# Substitutions in a helical minibinder against a DUF4280 protein

The site on this DUF4280 domain-containing protein from Bacteroidota is built from loops that mix nonpolar side chains with lysines and exposed backbone. A binder has to cover the greasy parts of this uneven surface while leaving its charged and polar groups with partners or access to water. Every structure and effect described here is predicted, and none comes from a binding measurement.

Target sequence: MGVLIQPEDGGTFEYIKDGATMICDKGSAPCQIKATKKVLTHNGVYSCSTIDKNPIVNTIDFAVCSITQKPCKGCISLLEWVDFKKDVFIEGKNALIDKTFINCAMGGKVQFLNSGQ

Starting binder, 77 residues: GNNLSEAERDKAILGELADLMHELIDLLERHDPEARRVLARIRALIEQLSDPRRRRNFRIVMDDYEEYIDEEERARQ

Co-folded model of the target and the binder:
């Protein structure tokens, strides 16, 4: 077994950690998500899961919303995470990855700019 | 008043929803029990939207906030 072709691994995605930067395509400023659950990674950083969609607990706020012309904090209406890691769980909730996104009922799309690494 | 189109009425409702949700979130941050009353007003306003998909989406959001309130109340008991 001299040389093996290694399959492309999950190196095309990263798990989302506490402090990851988020944007809303209708917002005026990014924010940094704060993870709810306390499951540490190898580097002692908490990981985000599908439970992390409470604007108060998870500190999610994109400043001025271009749909309402009002502060995001006053109208943020997060629905359900999409494209999370379906086979990885953090305390019973699916892990988030860099391609994971969530829509706002007001009409915005929320995505990650980085994974918090 | 003049008659408004469905689209104009829905836009006005979305604006009012944004104001009420601001009040709701502010009350939740202060742990103010008035949050339930504002949430109920938001639920009533949601049902005036003409688009059934929008009604469903906002119901999902309000269910999440109500569960947050329930969890906080249980923690105090």
């Amino acid at each position: 077994m001299g040389v093996l072709i290694q399959p492309e691994d999950g190196g095309t995605f990263e798990y989302i950690k506490d402090g990851a930067t988020m944007i809303c395509d209708k917002g005026s400023a990014p924010c940094q998500i704060k993870a709810t659950k306390k499951v540490l990674t190898h580097n002692g950083v908490y990981s985000c899961s599908t439970i992390d969609k409470n604007p108060i607990v998870n500190t999610i706020d994109f400043a001025v919303c271009s749909i309402t012309q009002k502060p995001c904090k006053g109208c943020i209406s997060l629905l359900e995470w999409v494209d999370f890691k379906k086979d990885v769980f953090i305390e019973g909730k699916n892990a988030l990855i860099d391609k994971t996104f969530i829509n706002c009922a007001m009409g915005g799309k929320v995505q990650f700019l980085n994974s918090g690494q | 008043g003049n008659n408004l189109s469905e689209a104009e009425r829905d836009k006005a409702i979305l604006g009012e929803l944004a104001d009420l949700m601001h009040e709701l979130i502010d009350l939740l941050e202060r742990h103010d029990p008035e949050a339930r009353r504002v949430l109920a007003r938001i639920r009533a306003l949601i049902e005036q939207l003409s688009d059934p998909r929008r009604r469903r989406n906002f119901r999902i959001v309000m269910d999440d906030y109500e569960e947050y309130i329930d969890e906080e109340e249980r923690a105090r008991q």

At the outset, binder helix 1 lies along the target from Thr68 to Cys75 and reaches Ile56. Helix 3 meets target residues that include Lys53, Pro55, Ser77, Leu79 and Met106. Each mutant is made from the best design so far, the incumbent, and compared with it.

## Glutamate in place of Asp19

For this mutant, predicted binding deteriorates. Binder Asp19 both rests against target Lys70 and forms a salt bridge with it. Glutamate keeps the bridge but loses the packing, which suggests that its extra methylene spoils a close fit. Asp19 stays.

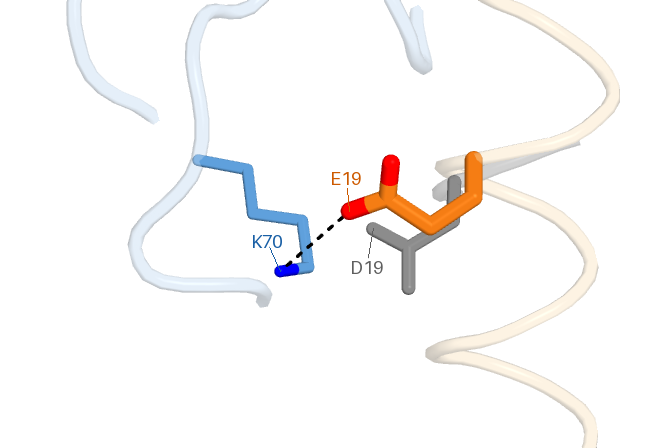
Glutamate in place of binder Asp19 beside target Lys70, with the old side chain gray, the new one orange and the target blue. Dashes in these pictures mark polar contacts in a single prediction; the text goes by what most predictions agree on, which may be fewer bonds.

## Tryptophan in place of Tyr65

Once this substitution is made, the modelled interaction is strengthened. Tyrosine on helix 3 lies against target Pro55, whereas tryptophan also covers Asn54 and Ile56. The broader ring probably suits this stretch of loop.

Helix 1 contacts shift too: binder His22 gains a hydrogen bond to the backbone of target Pro71, while binder Ala18 stops packing against target Thr68 and Lys70. Trp65 is carried forward.

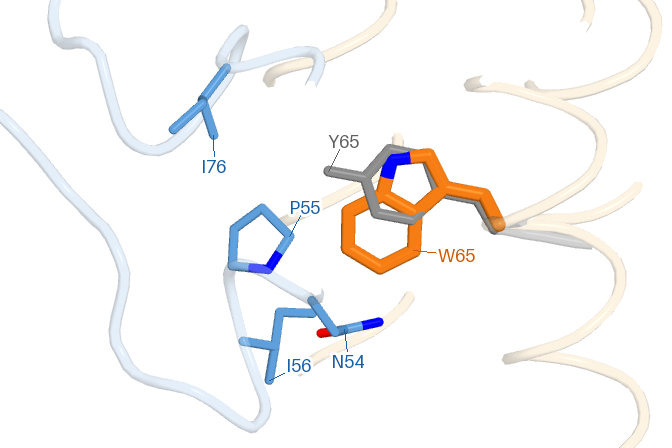
Tryptophan in place of binder Tyr65, with target Asn54, Pro55, Ile56 and Ile76.

## Methionine in place of His22

This mutant is predicted to be on par with the incumbent. Methionine gives up histidine's hydrogen bond to target Pro71 and trades contact with Lys70 and Cys75 for Pro71 and Lys73. The main-chain hydrogen bond to target Gly74 survives. The imidazole appears replaceable, but His22 is retained.

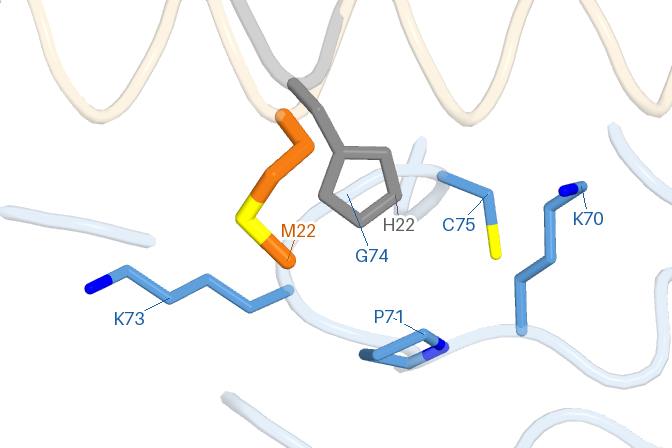
Methionine in place of binder His22, with target Lys70, Pro71, Lys73, Gly74 and Cys75.

## Methionine in place of Leu49

The mutant gains predicted affinity. Position 49 sits in a binder loop, where neither side chain makes lasting contact with the target. Binder Leu14 now reaches target Met106, so the effect may be indirect, though the contacts do not establish a cause. Met49 joins the incumbent.

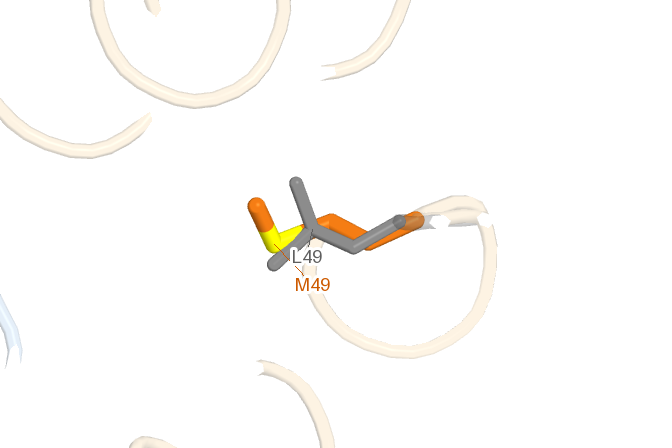
Methionine in place of binder Leu49, with no target residue near enough to draw.

## Glutamine in place of Asp19

Computed affinity stands far below the incumbent's. The salt bridge to target Lys70 disappears, and the neutral amide only grazes the lysine. Other binder residues lose packing against target Ile56, Leu79 and Met106. Together with the glutamate result, this suggests that charge matters most here and a short side chain also helps. Aspartate is kept.

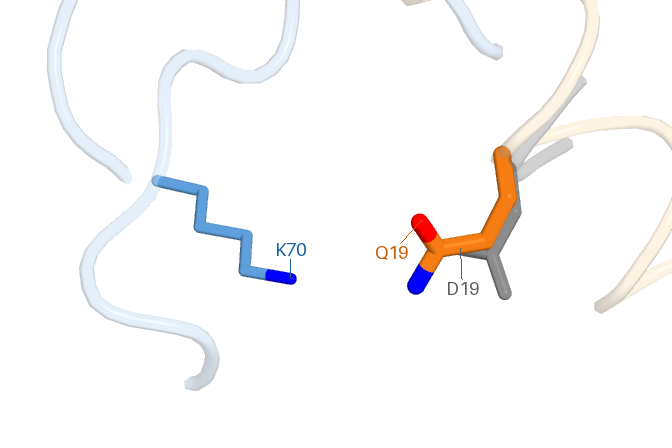
Glutamine in place of binder Asp19 near target Lys70, with the old binder laid onto the new pose.

## Tryptophan in place of Ala18

For this mutant, binding is expected to deteriorate sharply. Alanine on helix 1 only skims the target, while tryptophan presses against its Thr68, Lys70, Cys75 and Met106. Meanwhile, binder Ile60 and Tyr68 lose their respective contacts with target Leu79 and Asn54. The rigid indole may act as a wedge that disturbs helix 3. Ala18 remains.

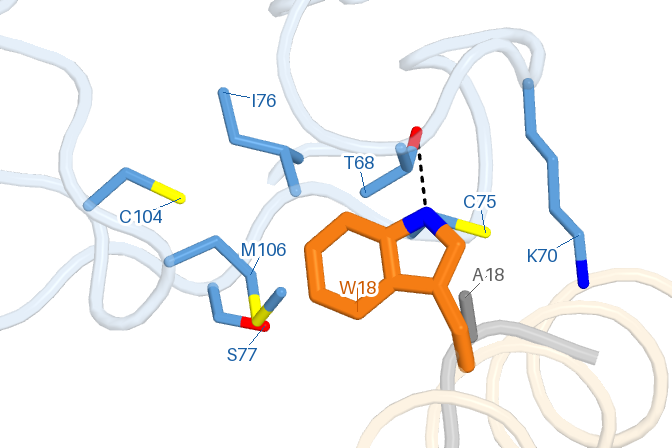
Tryptophan in place of binder Ala18, among target residues including Thr68, Lys70, Cys75 and Met106.

## Histidine in place of Trp65

With this substitution, the predicted interaction is severely undermined. Tryptophan's coverage of target Asn54, Pro55 and Ile56 is gone, and histidine finds no stable contact of its own. Across the three rings tried, a large, mostly nonpolar face seems to be what counts. The incumbent keeps Trp65.

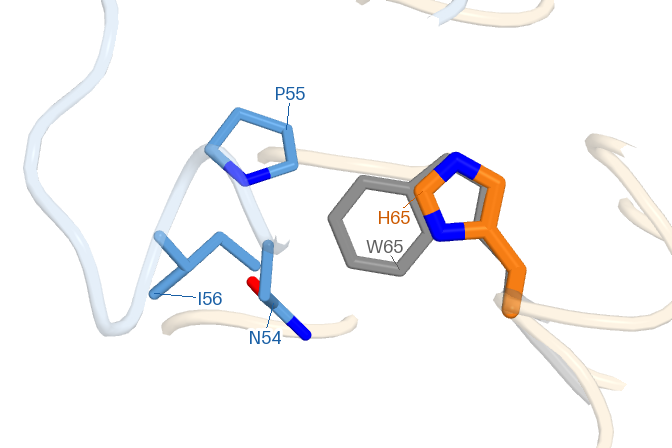
Histidine in place of binder Trp65, with target Asn54, Pro55 and Ile56.

## Histidine in place of Met21

This mutant is modelled as a much looser binder than the incumbent. Methionine leans on target Cys75. Histidine instead touches Gly74 and hydrogen-bonds to Ser77 and the Lys73 backbone, while neighboring binder His22 loses its bond to target Pro71. The new polar contacts apparently cannot make up for a stiff ring that leaves Cys75 and unsettles its neighbors. Met21 stays.

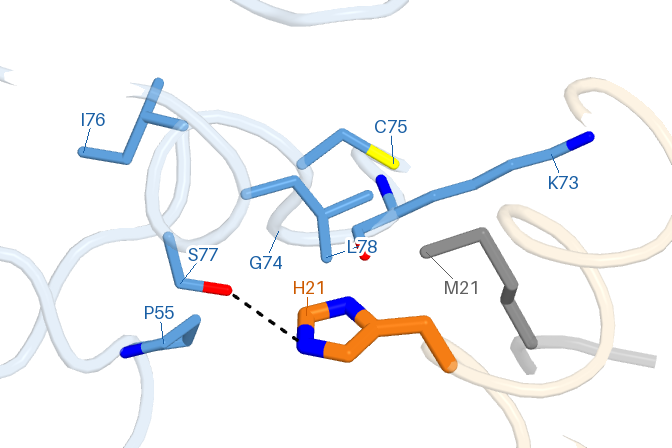
Histidine in place of binder Met21, with target Pro55 and Lys73 through Leu78.

## Methionine in place of Leu28

The mutant roughly keeps its predicted affinity. Leucine sits against target Ile56, which methionine hardly reaches. Some packing is lost elsewhere, but binder Tyr68 gains a hydrogen bond to the backbone of target Lys53, perhaps offsetting the losses. The substitution is not adopted.

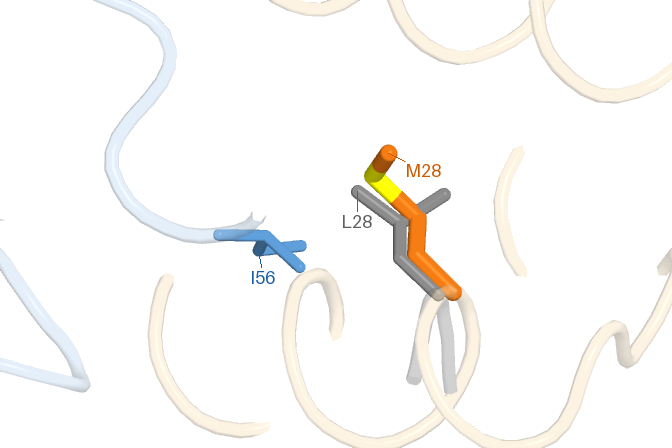
Methionine in place of binder Leu28, beside target Ile56.

## Lysine in place of Leu14

Expected affinity falls below that of the incumbent. Leucine packs against target Met106, whereas lysine merely brushes it and Ile67. A charged side chain is probably a poor match for these nonpolar partners, and Leu14 is retained.

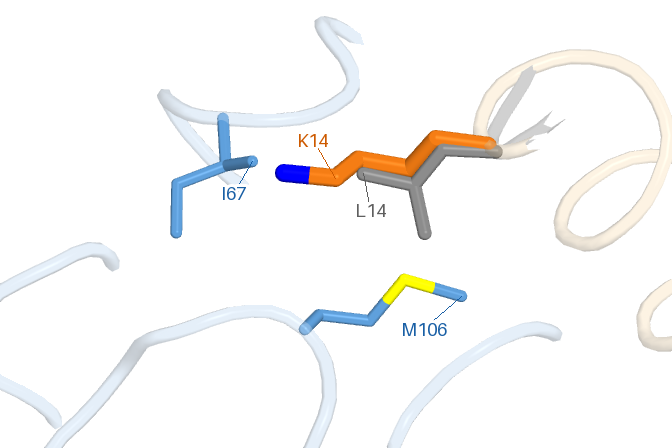
Lysine in place of binder Leu14, with target Ile67 and Met106.

## Glycine in place of His22

For this mutant, predicted binding persists essentially unchanged. Histidine's packing on the target loop and its hydrogen bond to Pro71 vanish, leaving the main-chain bond to Gly74. As with methionine, the result implies that the side chain adds little on balance, however well connected it looks. The incumbent stands.

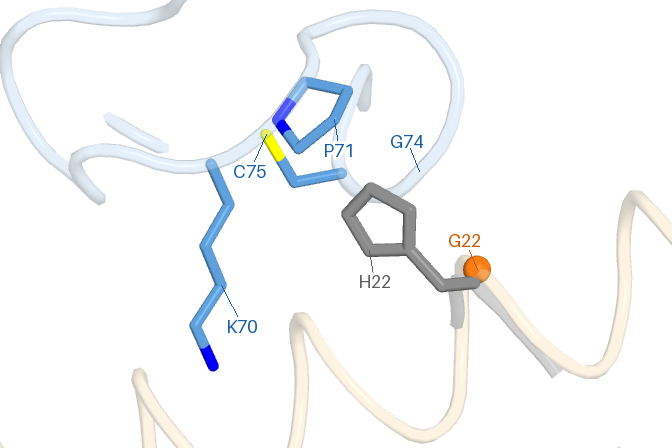
Glycine in place of binder His22, with target Lys70, Pro71, Gly74 and Cys75.

## Tyrosine in place of Ile25

Once tyrosine is introduced, the computed interaction grows stronger. Isoleucine in the incumbent contacts only target Gly74, but the ring spans Ile56, Lys73 and Gly74, plausibly filling the space between two loop segments. Binder His22 exchanges its main-chain bond with target Gly74 for a hydrogen bond to the Lys73 backbone. Tyr25 is carried forward.

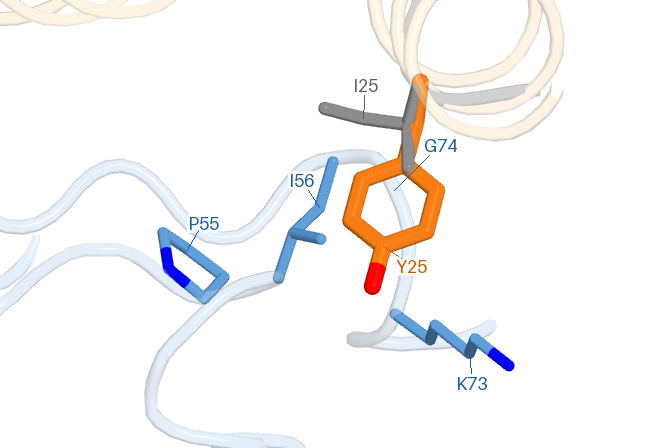
Tyrosine in place of binder Ile25, with target Pro55, Ile56, Lys73 and Gly74.

## Leucine in place of Ala18

The mutant is expected to bind about as tightly as the incumbent. Alanine now touches target Cys75, and leucine swaps this for Thr68 and Met106 with no losses elsewhere. The position seems to have room for moderate bulk, although tryptophan exceeds it in an earlier incumbent. Alanine is kept.

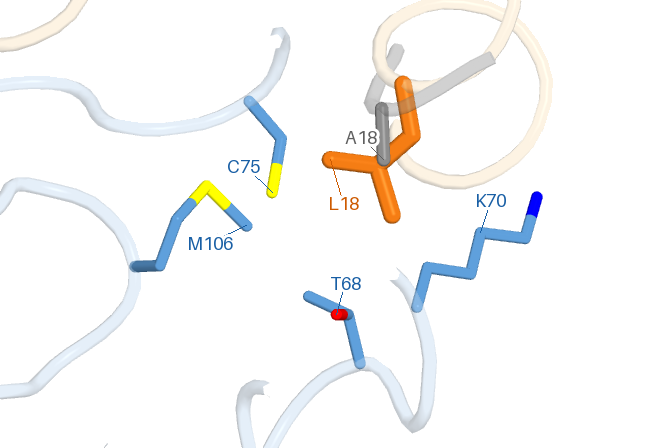
Leucine in place of binder Ala18, with target Thr68, Lys70, Cys75 and Met106.

## Glycine in place of Tyr25

This mutant loses predicted affinity. Glycine holds none of the ring's contacts with target Ile56, Lys73 and Gly74, and binder Leu14 parts from target Met106. Lost packing is the likely cause, and glycine may also loosen the helix. Tyr25 remains.

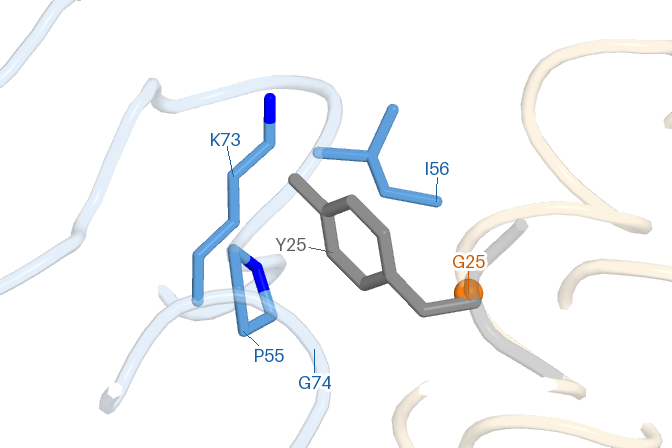
Glycine in place of binder Tyr25, with target Pro55, Ile56, Lys73 and Gly74.

## Phenylalanine in place of Tyr25

Modelled affinity stands level with the incumbent's. Phenylalanine covers target Ile56, Lys73 and Gly74 just as tyrosine does, so the benefit appears to come from the ring, with little owed to the hydroxyl. The incumbent is unchanged.

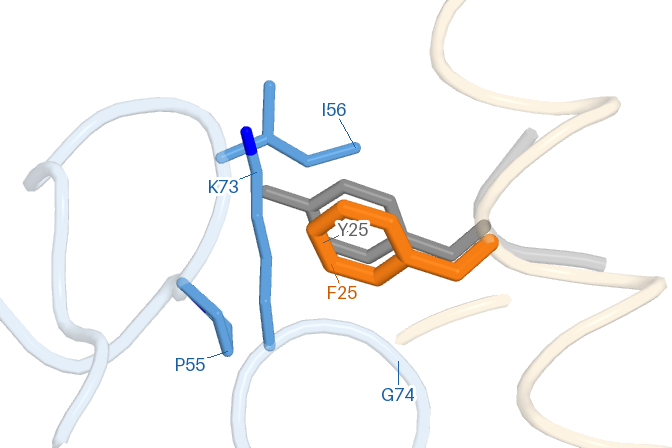
Phenylalanine in place of binder Tyr25, with target Pro55, Ile56, Lys73 and Gly74.

## Glutamine in place of Met21

For this mutant, binding is predicted to hold steady. Glutamine preserves methionine's contact with target Cys75 and adds a hydrogen bond to Ser77. Histidine also bonds to Ser77 yet fares badly, so a flexible chain that reaches Cys75 looks more important than that bond. Met21 is retained.

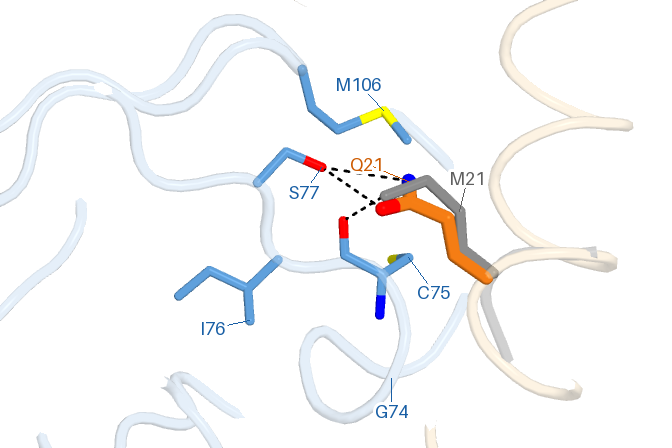
Glutamine in place of binder Met21, with target Gly74 through Ser77 and Met106.

## The final design

The best design combines tryptophan in place of Tyr65, methionine in place of Leu49 and tyrosine in place of Ile25. It is predicted to bind far better than the start, and its interface is modelled with confidence.

Final sequence: GNNLSEAERDKAILGELADLMHELYDLLERHDPEARRVLARIRALIEQMSDPRRRRNFRIVMDDWEEYIDEEERARQ

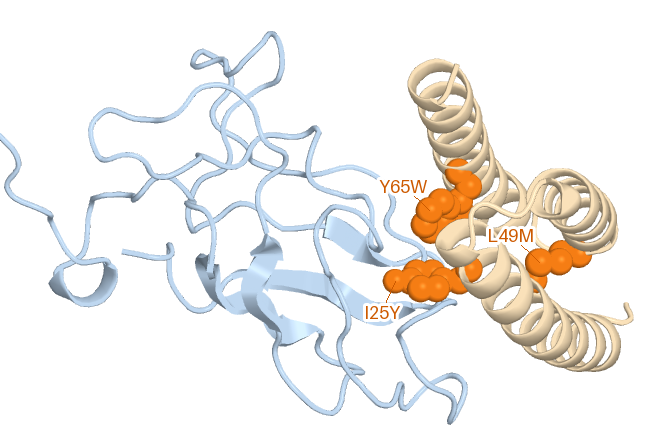
The final complex, with the target pale blue, the binder pale orange and the substituted side chains as orange spheres.

## What this target wants from a binder

The predictions favor broad aromatic rings around target Ile56: tryptophan at binder position 65, also covering Asn54 and Pro55, and tyrosine or phenylalanine at 25, extending to Lys73 and Gly74. They also favor aspartate at 19 for target Lys70, nonpolar leucine at 14 for target Met106, and flexible methionine or glutamine at 21 for target Cys75. Methionine at 49 helps for unclear reasons.

The final model also has salt bridges from binder Glu29 and Asp64 to target Lys73 and Lys53, respectively, and binder Phe58 against target Ser77, Ala105 and Met106, though no mutant tests these positions. Binder positions 22 and 28 tolerate the substitutions tried, and 18 accepts alanine or leucine.

The predictions disfavor neutralizing or lengthening binder Asp19, and placing lysine at 14, tryptophan at 18, histidine at 21 or 65, or glycine at 25.